# Mutations in a minibinder against NADPH-dependent 7-cyano-7-deazaguanine reductase

The starting design is a 68-residue minibinder that lays two helices and a trailing loop against a bacterial NADPH-dependent 7-cyano-7-deazaguanine reductase. All structures and binding effects described here are computed predictions, not laboratory measurements.

Target sequence: MTENLYKTDGTIDHFENRFPGREYEIEFQAPEFTSVCPMTGQPDFGTLTITYSPGARCIELRSFKYYLQTFRNRGIFYEDVVNTVLDDIVAAIAPRWAMVTGEFHTRGGISARVTATYPDEQTP

Starting binder: SAEEEWDRIYNPFMRRRRALKRLLRQVPPGSPEARRIRREIRELWRAYRREMRRFYRRHADKYRYAAQ

This is the structural model for those sequences.
């Protein structure tokens, strides 16, 4: 490899929302998400769907792709994945609201869907 | 500017959050130190949400922000 493909250390970058006076939502999917199940050491596979309404900042998608790749070898339960990704998005861009949904294909024929939202029911 | 104010809230928060998360990885899960670090992360998080709410209220006409 002649170049390092990462410009960042796997953090979520942002850019200015050019339509700050308009309430709109952005949705994107990461269909090839993977991490490692802590109990079995086997990969979990799934699709993450991110939906948010930007305030001052939008997610920069190239950095977000590299951010998700940092999970590839991480031992983490998929419920924790979804909540961690939500928290990292909120920290990075301070959106009006955000939602992360993970759809995971488990061994044994059971599928799981995990949804986490910001703000939660206890909004300040 | 609003951009400069946003950065003044964001940059110190993000630096401290990264540092705390690094420390958390270096201690045994479930240890007293891990619990202390997680508590600090929660406190930092609450402060950040407060500061960002204040920021958006100060600039409500620009961002059309409704505090919840």
């Amino acid at each position: 490899m002649t170049e390092n493909l990462y410009k960042t250390d796997g953090t979520i970058d942002h850019f200015e929302n050019r339509f700050p006076g308009r309430e709109y939502e952005i949705e994107f999917q990461a269909p090839e998400f993977t991490s490692v199940c802590p109990m079995t050491g086997q990969p979990d596979f799934g699709t993450l769907t991110i939906t948010y309404s930007p305030g001052a900042r939008c997610i920069e998608l190239r950095s977000f792709k590299y951010y998700l790749q940092t999970f590839r070898n991480r031992g983490i339960f998929y419920e924790d994945v979804v909540n961690t990704v939500l928290d990292d998005i909120v920290a990075a861009i301070a959106p009006r609201w955000a939602m992360v949904t993970g759809e995971f294909h488990t061994r044994g024929g059971i599928s799981a869907r995990v949804t986490a939202t910001y703000p939660d029911e206890q909004t300040p | 500017s609003a951009e400069e104010e946003w950065d003044r809230i964001y940059n110190p928060f993000m630096r401290r959050r990264r540092a705390l998360k690094r420390l958390l990885r270096q201690v045994p899960p479930g240890s007293p130190e891990a619990r202390r670090i997680r508590r600090e992360i929660r406190e930092l998080w609450r402060a950040y949400r407060r500061e960002m709410r204040r920021f958006y209220r100060r600039h409500a006409d620009k961002y059309r922000y409704a505090a919840q």

Both binder helices meet the target helix that carries D88, V90, A91 and A92. Binder F13, M14, W45 and Y48 gather around target A91, while binder R17 and K21 form salt bridges with target D88. Binder W6 and Y56 lie against target A56, and the binder's loop reaches target P20, G21 and R96. This design is the first running best.

## Y48G

Y48G is predicted to diminish binding sharply. In helix 2, Y48 rests against target A91 and hydrogen-bonds to its backbone. Glycine has no side chain for either job, which probably explains why the candidate has no reliable placement on the target.

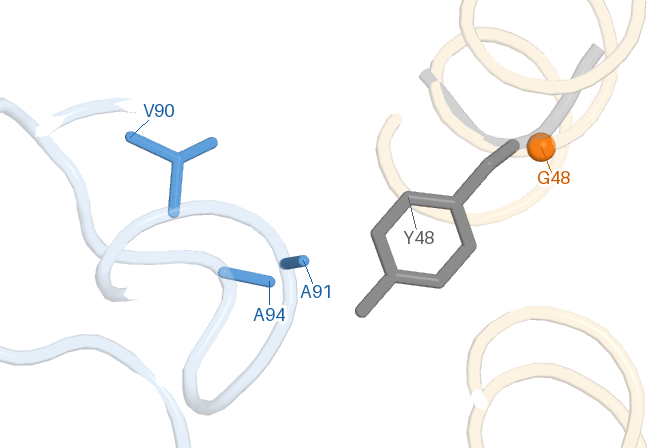
Y48G laid onto the earlier pose, with the old side chain gray, the new residue orange and target V90, A91 and A94 blue. Throughout, dashed lines are the polar contacts of just the one model drawn; the discussion ignores those that don't recur across predictions.

## Y48F+Y63R

Y48F+Y63R comes out far behind in the prediction, with no dependable pose. Phenylalanine keeps the ring at position 48 but lacks the hydroxyl that bonds to target A91. Arginine replaces a loop tyrosine lying against target P20, G55 and A56. Either change could be responsible.

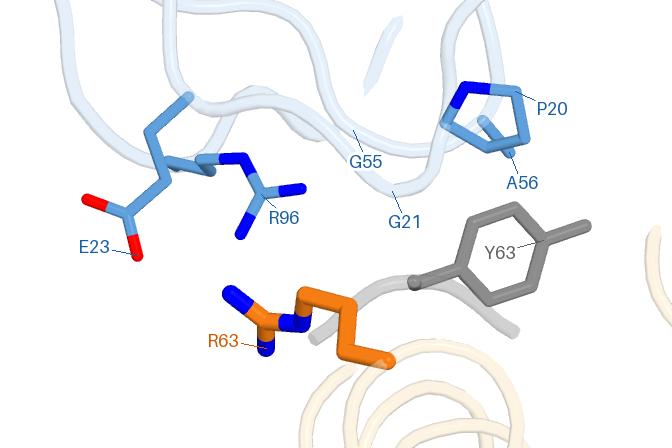
Y63R laid onto the earlier pose, near target P20, G55, A56 and R96.

## F13I

With F13I, the modelled interaction gets much weaker. F13 in helix 1 covers target A91, and the shorter, β-branched isoleucine may not reach it, though the new pose is too uncertain to tell.

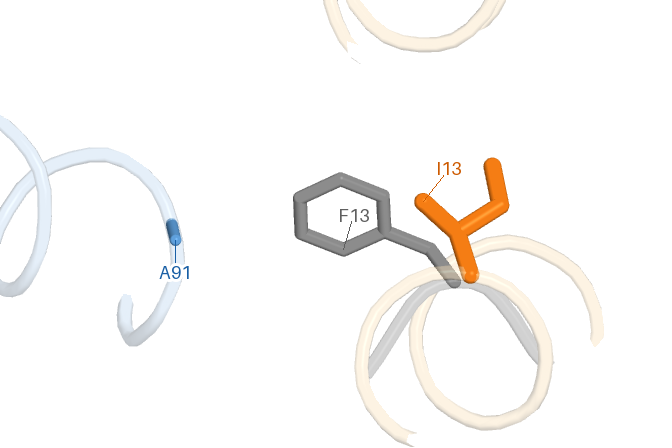
F13I laid onto the earlier pose beside target A91.

## E3R

E3R is predicted to be harmless but no real help. In helix 1, it turns a like-charge encounter with target E16 into a salt bridge. Elsewhere, binder Y65 gains contact with target G21 and R22, and binder R53 loses target P124. Exposed salt bridges often add little because water competes for the charges, which may apply here. The mutation is not kept.

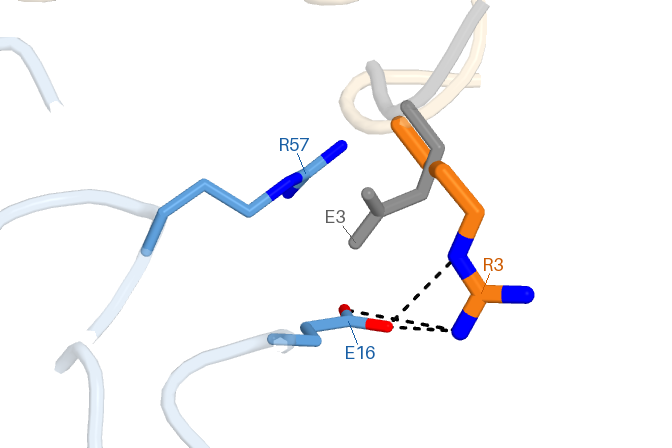
E3R with target E16 and R57.

## K62F

K62F is predicted to be very harmful. The loop lysine only grazes target P20 and G21, yet with phenylalanine the binder cannot be placed reliably. Such light contacts do not explain the loss.

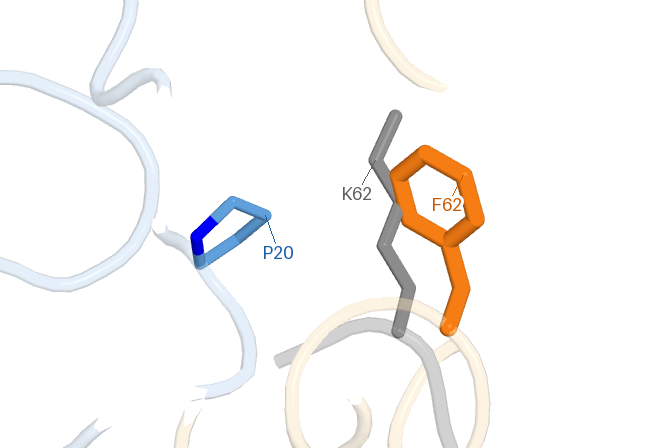
K62F laid onto the earlier pose beside target P20.

## Y48I

The prediction puts Y48I far behind the running best, and its pose is uncertain. Isoleucine is hydrophobic but cannot hydrogen-bond to target A91, so nonpolar bulk alone seems insufficient here.

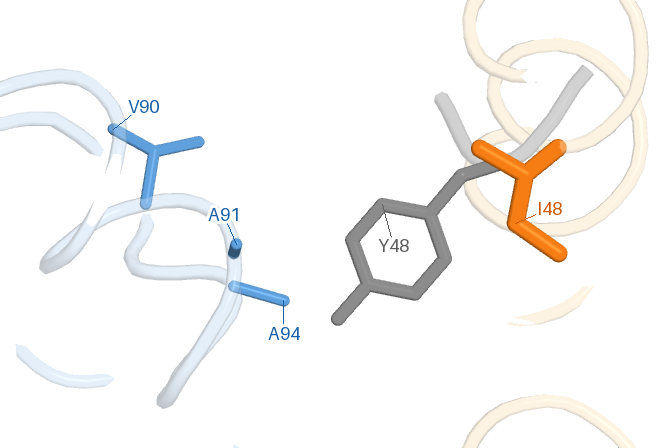
Y48I laid onto the earlier pose, with target V90, A91 and A94.

## Y63M

Y63M greatly weakens the modelled interaction and leaves no trustworthy pose. The backbone hydrogen bond from Y63 to target R96 does not itself require tyrosine, so the likelier cost is losing the flat ring against target P20, G55 and A56.

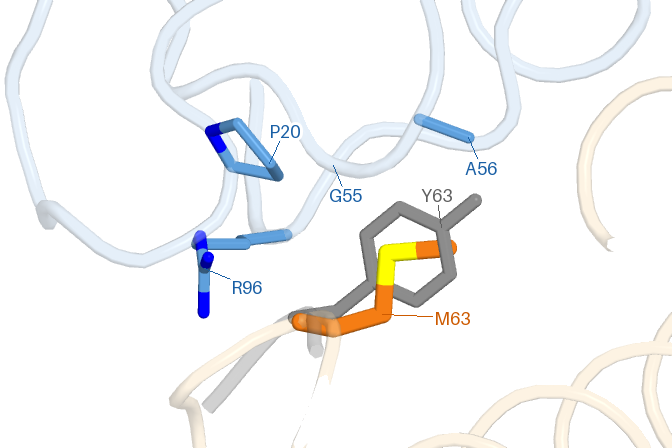
Y63M laid onto the earlier pose, with target P20, G55, A56 and R96.

## Y65R

Y65R leaves predicted binding about the same. The loop tyrosine brushes target R96, and arginine is similarly peripheral near target E23 and R96, so little seems to be at stake. Binder R53 again loses target P124. The starting design remains the running best.

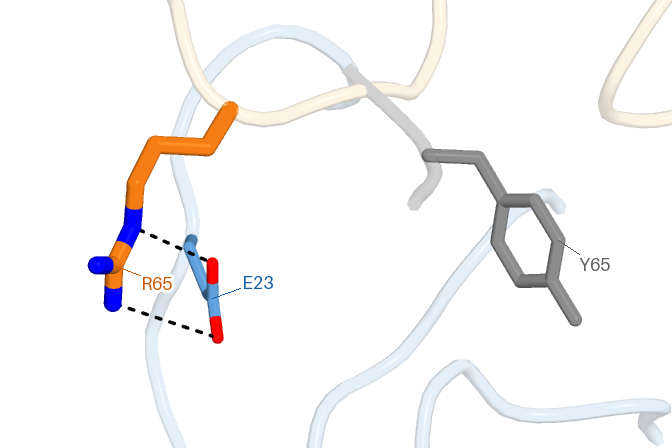
Y65R near target E23, with the old binder laid onto the new pose.

## K21Y

K21Y is predicted to diminish binding severely. K21 in helix 1 pairs with target D88, a salt bridge that neutral tyrosine cannot make. The lost charge is a plausible cause, although the new contacts are unresolved.

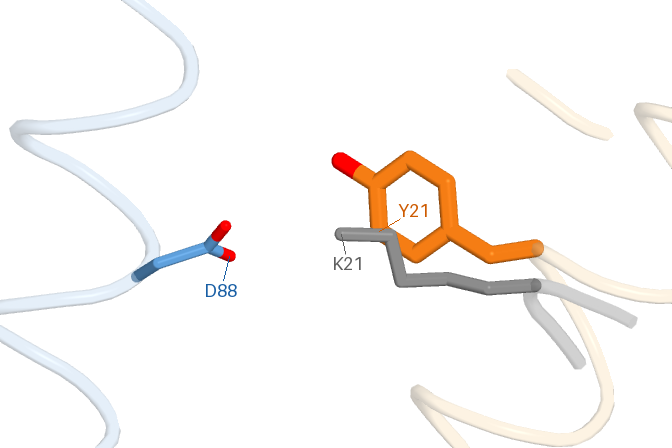
K21Y with target D88.

## K21Q+Y56I

K21Q+Y56I comes out behind in the prediction, without a settled pose. Glutamine removes the charge facing target D88. Isoleucine removes a helix 2 tyrosine that lies against target G55, A56 and A94 and hydrogen-bonds to the backbones of the latter two. The two effects cannot be separated.

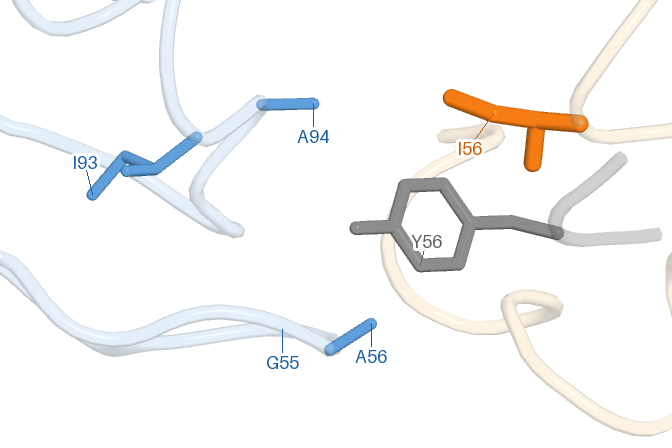
Y56I with target G55, A56, I93 and A94.

## W45M

W45M is predicted to boost binding greatly, and this candidate becomes the running best. Methionine in helix 2 touches target V90 and A91 just as tryptophan does, while binder R53 loses target P124. The contacts alone do not explain the gain, but a slimmer, flexible side chain may fit the target helix more easily.

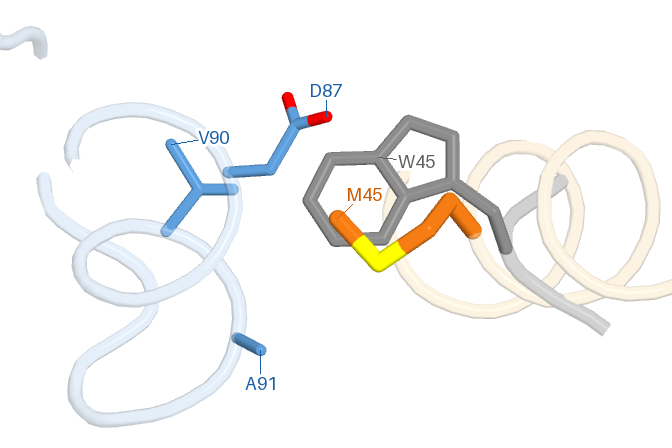
W45M with target D87, V90 and A91.

## Y10S

Adding Y10S makes the modelled interaction much weaker, and the pose becomes unreliable. From helix 1, Y10 spans target H14 and A92. Serine is probably too small to cover that surface.

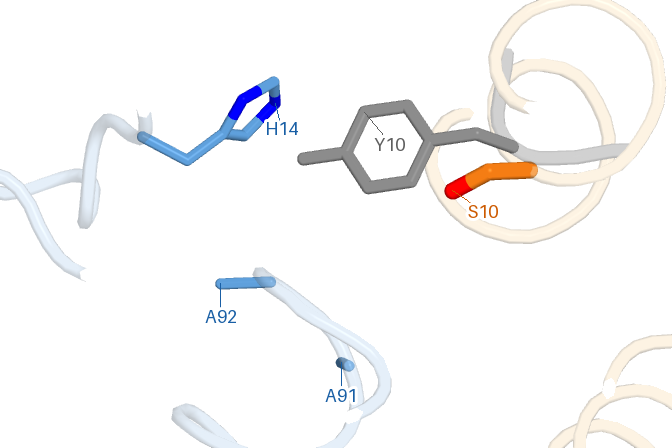
Y10S laid onto the earlier pose, with target H14, A91 and A92.

## Y56L+K62W

Y56L+K62W is predicted to be strongly harmful, with no clear binding arrangement. Leucine cannot reproduce the hydrogen bonds from Y56 to target A56 and A94, and tryptophan adds bulk where K62 now rests on target P20. Both may contribute.

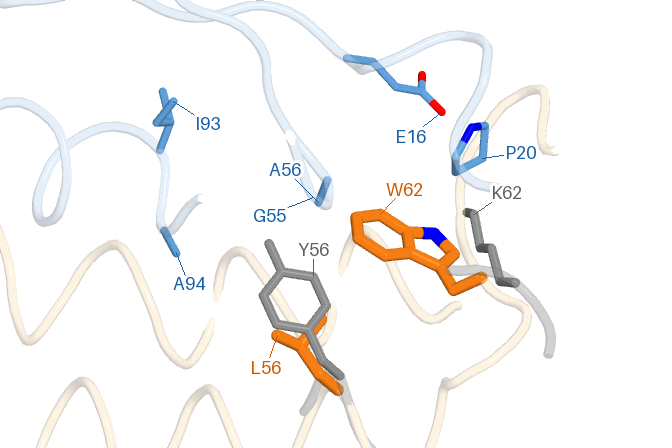
Y56L+K62W laid onto the earlier pose, near target P20, G55, A56 and A94.

## W6M+D7W

W6M+D7W falls far behind in the prediction and cannot be placed with confidence. In the running best, W6 of helix 1 contacts target A56, R57, I93 and A94, while D7 only skims target R57. Losing the broad ring is a plausible cost, but the new tryptophan next door could also interfere.

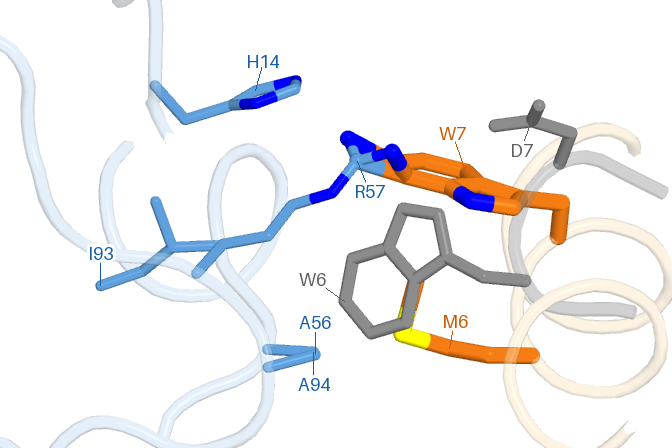
W6M+D7W with target H14, A56, R57, I93 and A94.

## E43R+R49L

E43R+R49L is predicted to be helpful, and both helix 2 mutations join W45M in the running best. Leucine keeps the contact R49 makes with target Y118 and adds target V90, a nonpolar neighbour that should suit it. Binder R64 loses its backbone hydrogen bond to target R96. Position 43 has no lasting target contact before or after, so better packing is a plausible explanation, but neither mutation is tested alone.

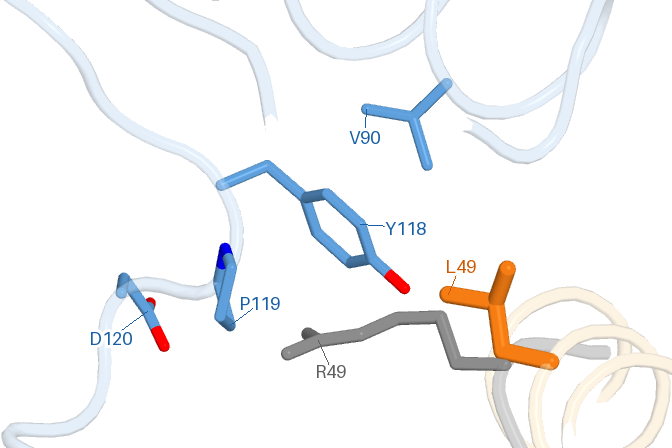
R49L with target V90, Y118, P119 and D120.

## L23A+R43K

L23A+R43K comes out about level in the prediction and is not carried forward. Neither position, one in each binder helix, engages the target steadily with either side chain, which fits the lack of change.

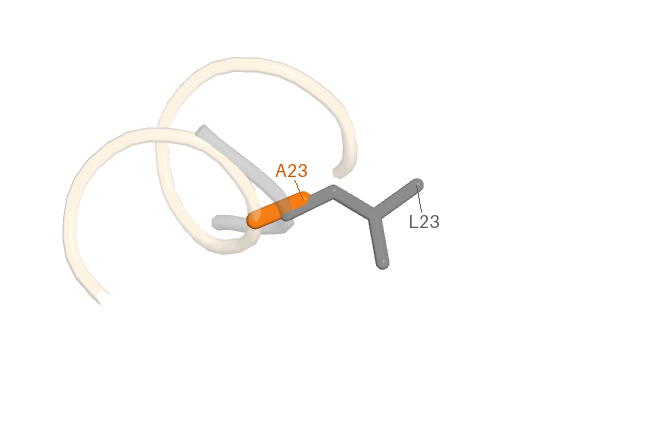
L23A, with no target residue close enough to draw.

## Y56M

Predicted binding drops steeply with Y56M, and the pose is unresolved. Methionine offers neither a ring for target G55 and A56 nor a hydroxyl for the backbones of target A56 and A94. This single mutation suggests that losing Y56 also hurts the paired candidates above.

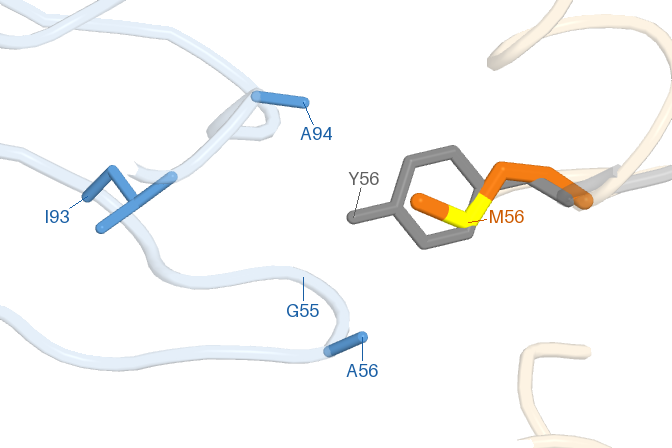
Y56M laid onto the earlier pose, with target G55, A56, I93 and A94.

## R64P

With R64P, the modelled interaction gets stronger, and the mutation is kept. Proline retains the loop's contact with target G21. Binder Y65 now settles against target G21, R22 and E23, while binder Y63 loses its backbone hydrogen bond to target R96. Proline restricts the backbone and may hold the loop in a shape that presents Y65.

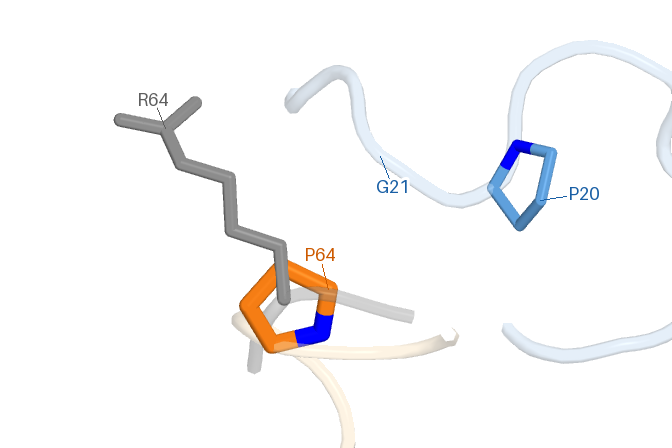
R64P with target P20 and G21.

## E43R+W45M+R49L+R64P

The best design overall carries E43R+W45M+R49L+R64P. It comes out far ahead of the start in the prediction, with a confidently modelled interface.

Final binder: SAEEEWDRIYNPFMRRRRALKRLLRQVPPGSPEARRIRREIRRLMRAYLREMRRFYRRHADKYPYAAQ

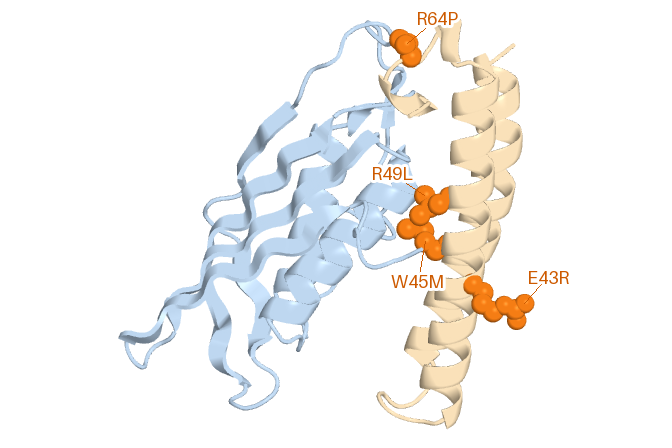
The final complex, with the target pale blue, the binder pale orange and the side chains changed from the start as orange spheres.

## What this target wants from a binder

The predictions favor close nonpolar packing around target V90 and A91, with phenylalanine at binder position 13 and methionine rather than tryptophan at 45. Leucine at 49, tested only alongside E43R, extends that patch to target Y118. They also favor tyrosines at 48 and 56, where a ring covers small target residues and a hydroxyl bonds to the target backbone.

Around this core, the preferred binder keeps aromatic side chains at 6, 10 and 63, although the evidence for W6 comes from a paired mutation. It also keeps positive charges at 17 and 21 facing target D88, and has proline at 64 in the loop.

The changes to avoid, according to the predictions, are removing the rings at 10, 13, 48, 56 or 63 and putting aromatics in place of K21 or K62. Binder positions 3, 23 and 43 tolerate the substitutions tried. So does 65, but it is tested only before R64P brings it against the target.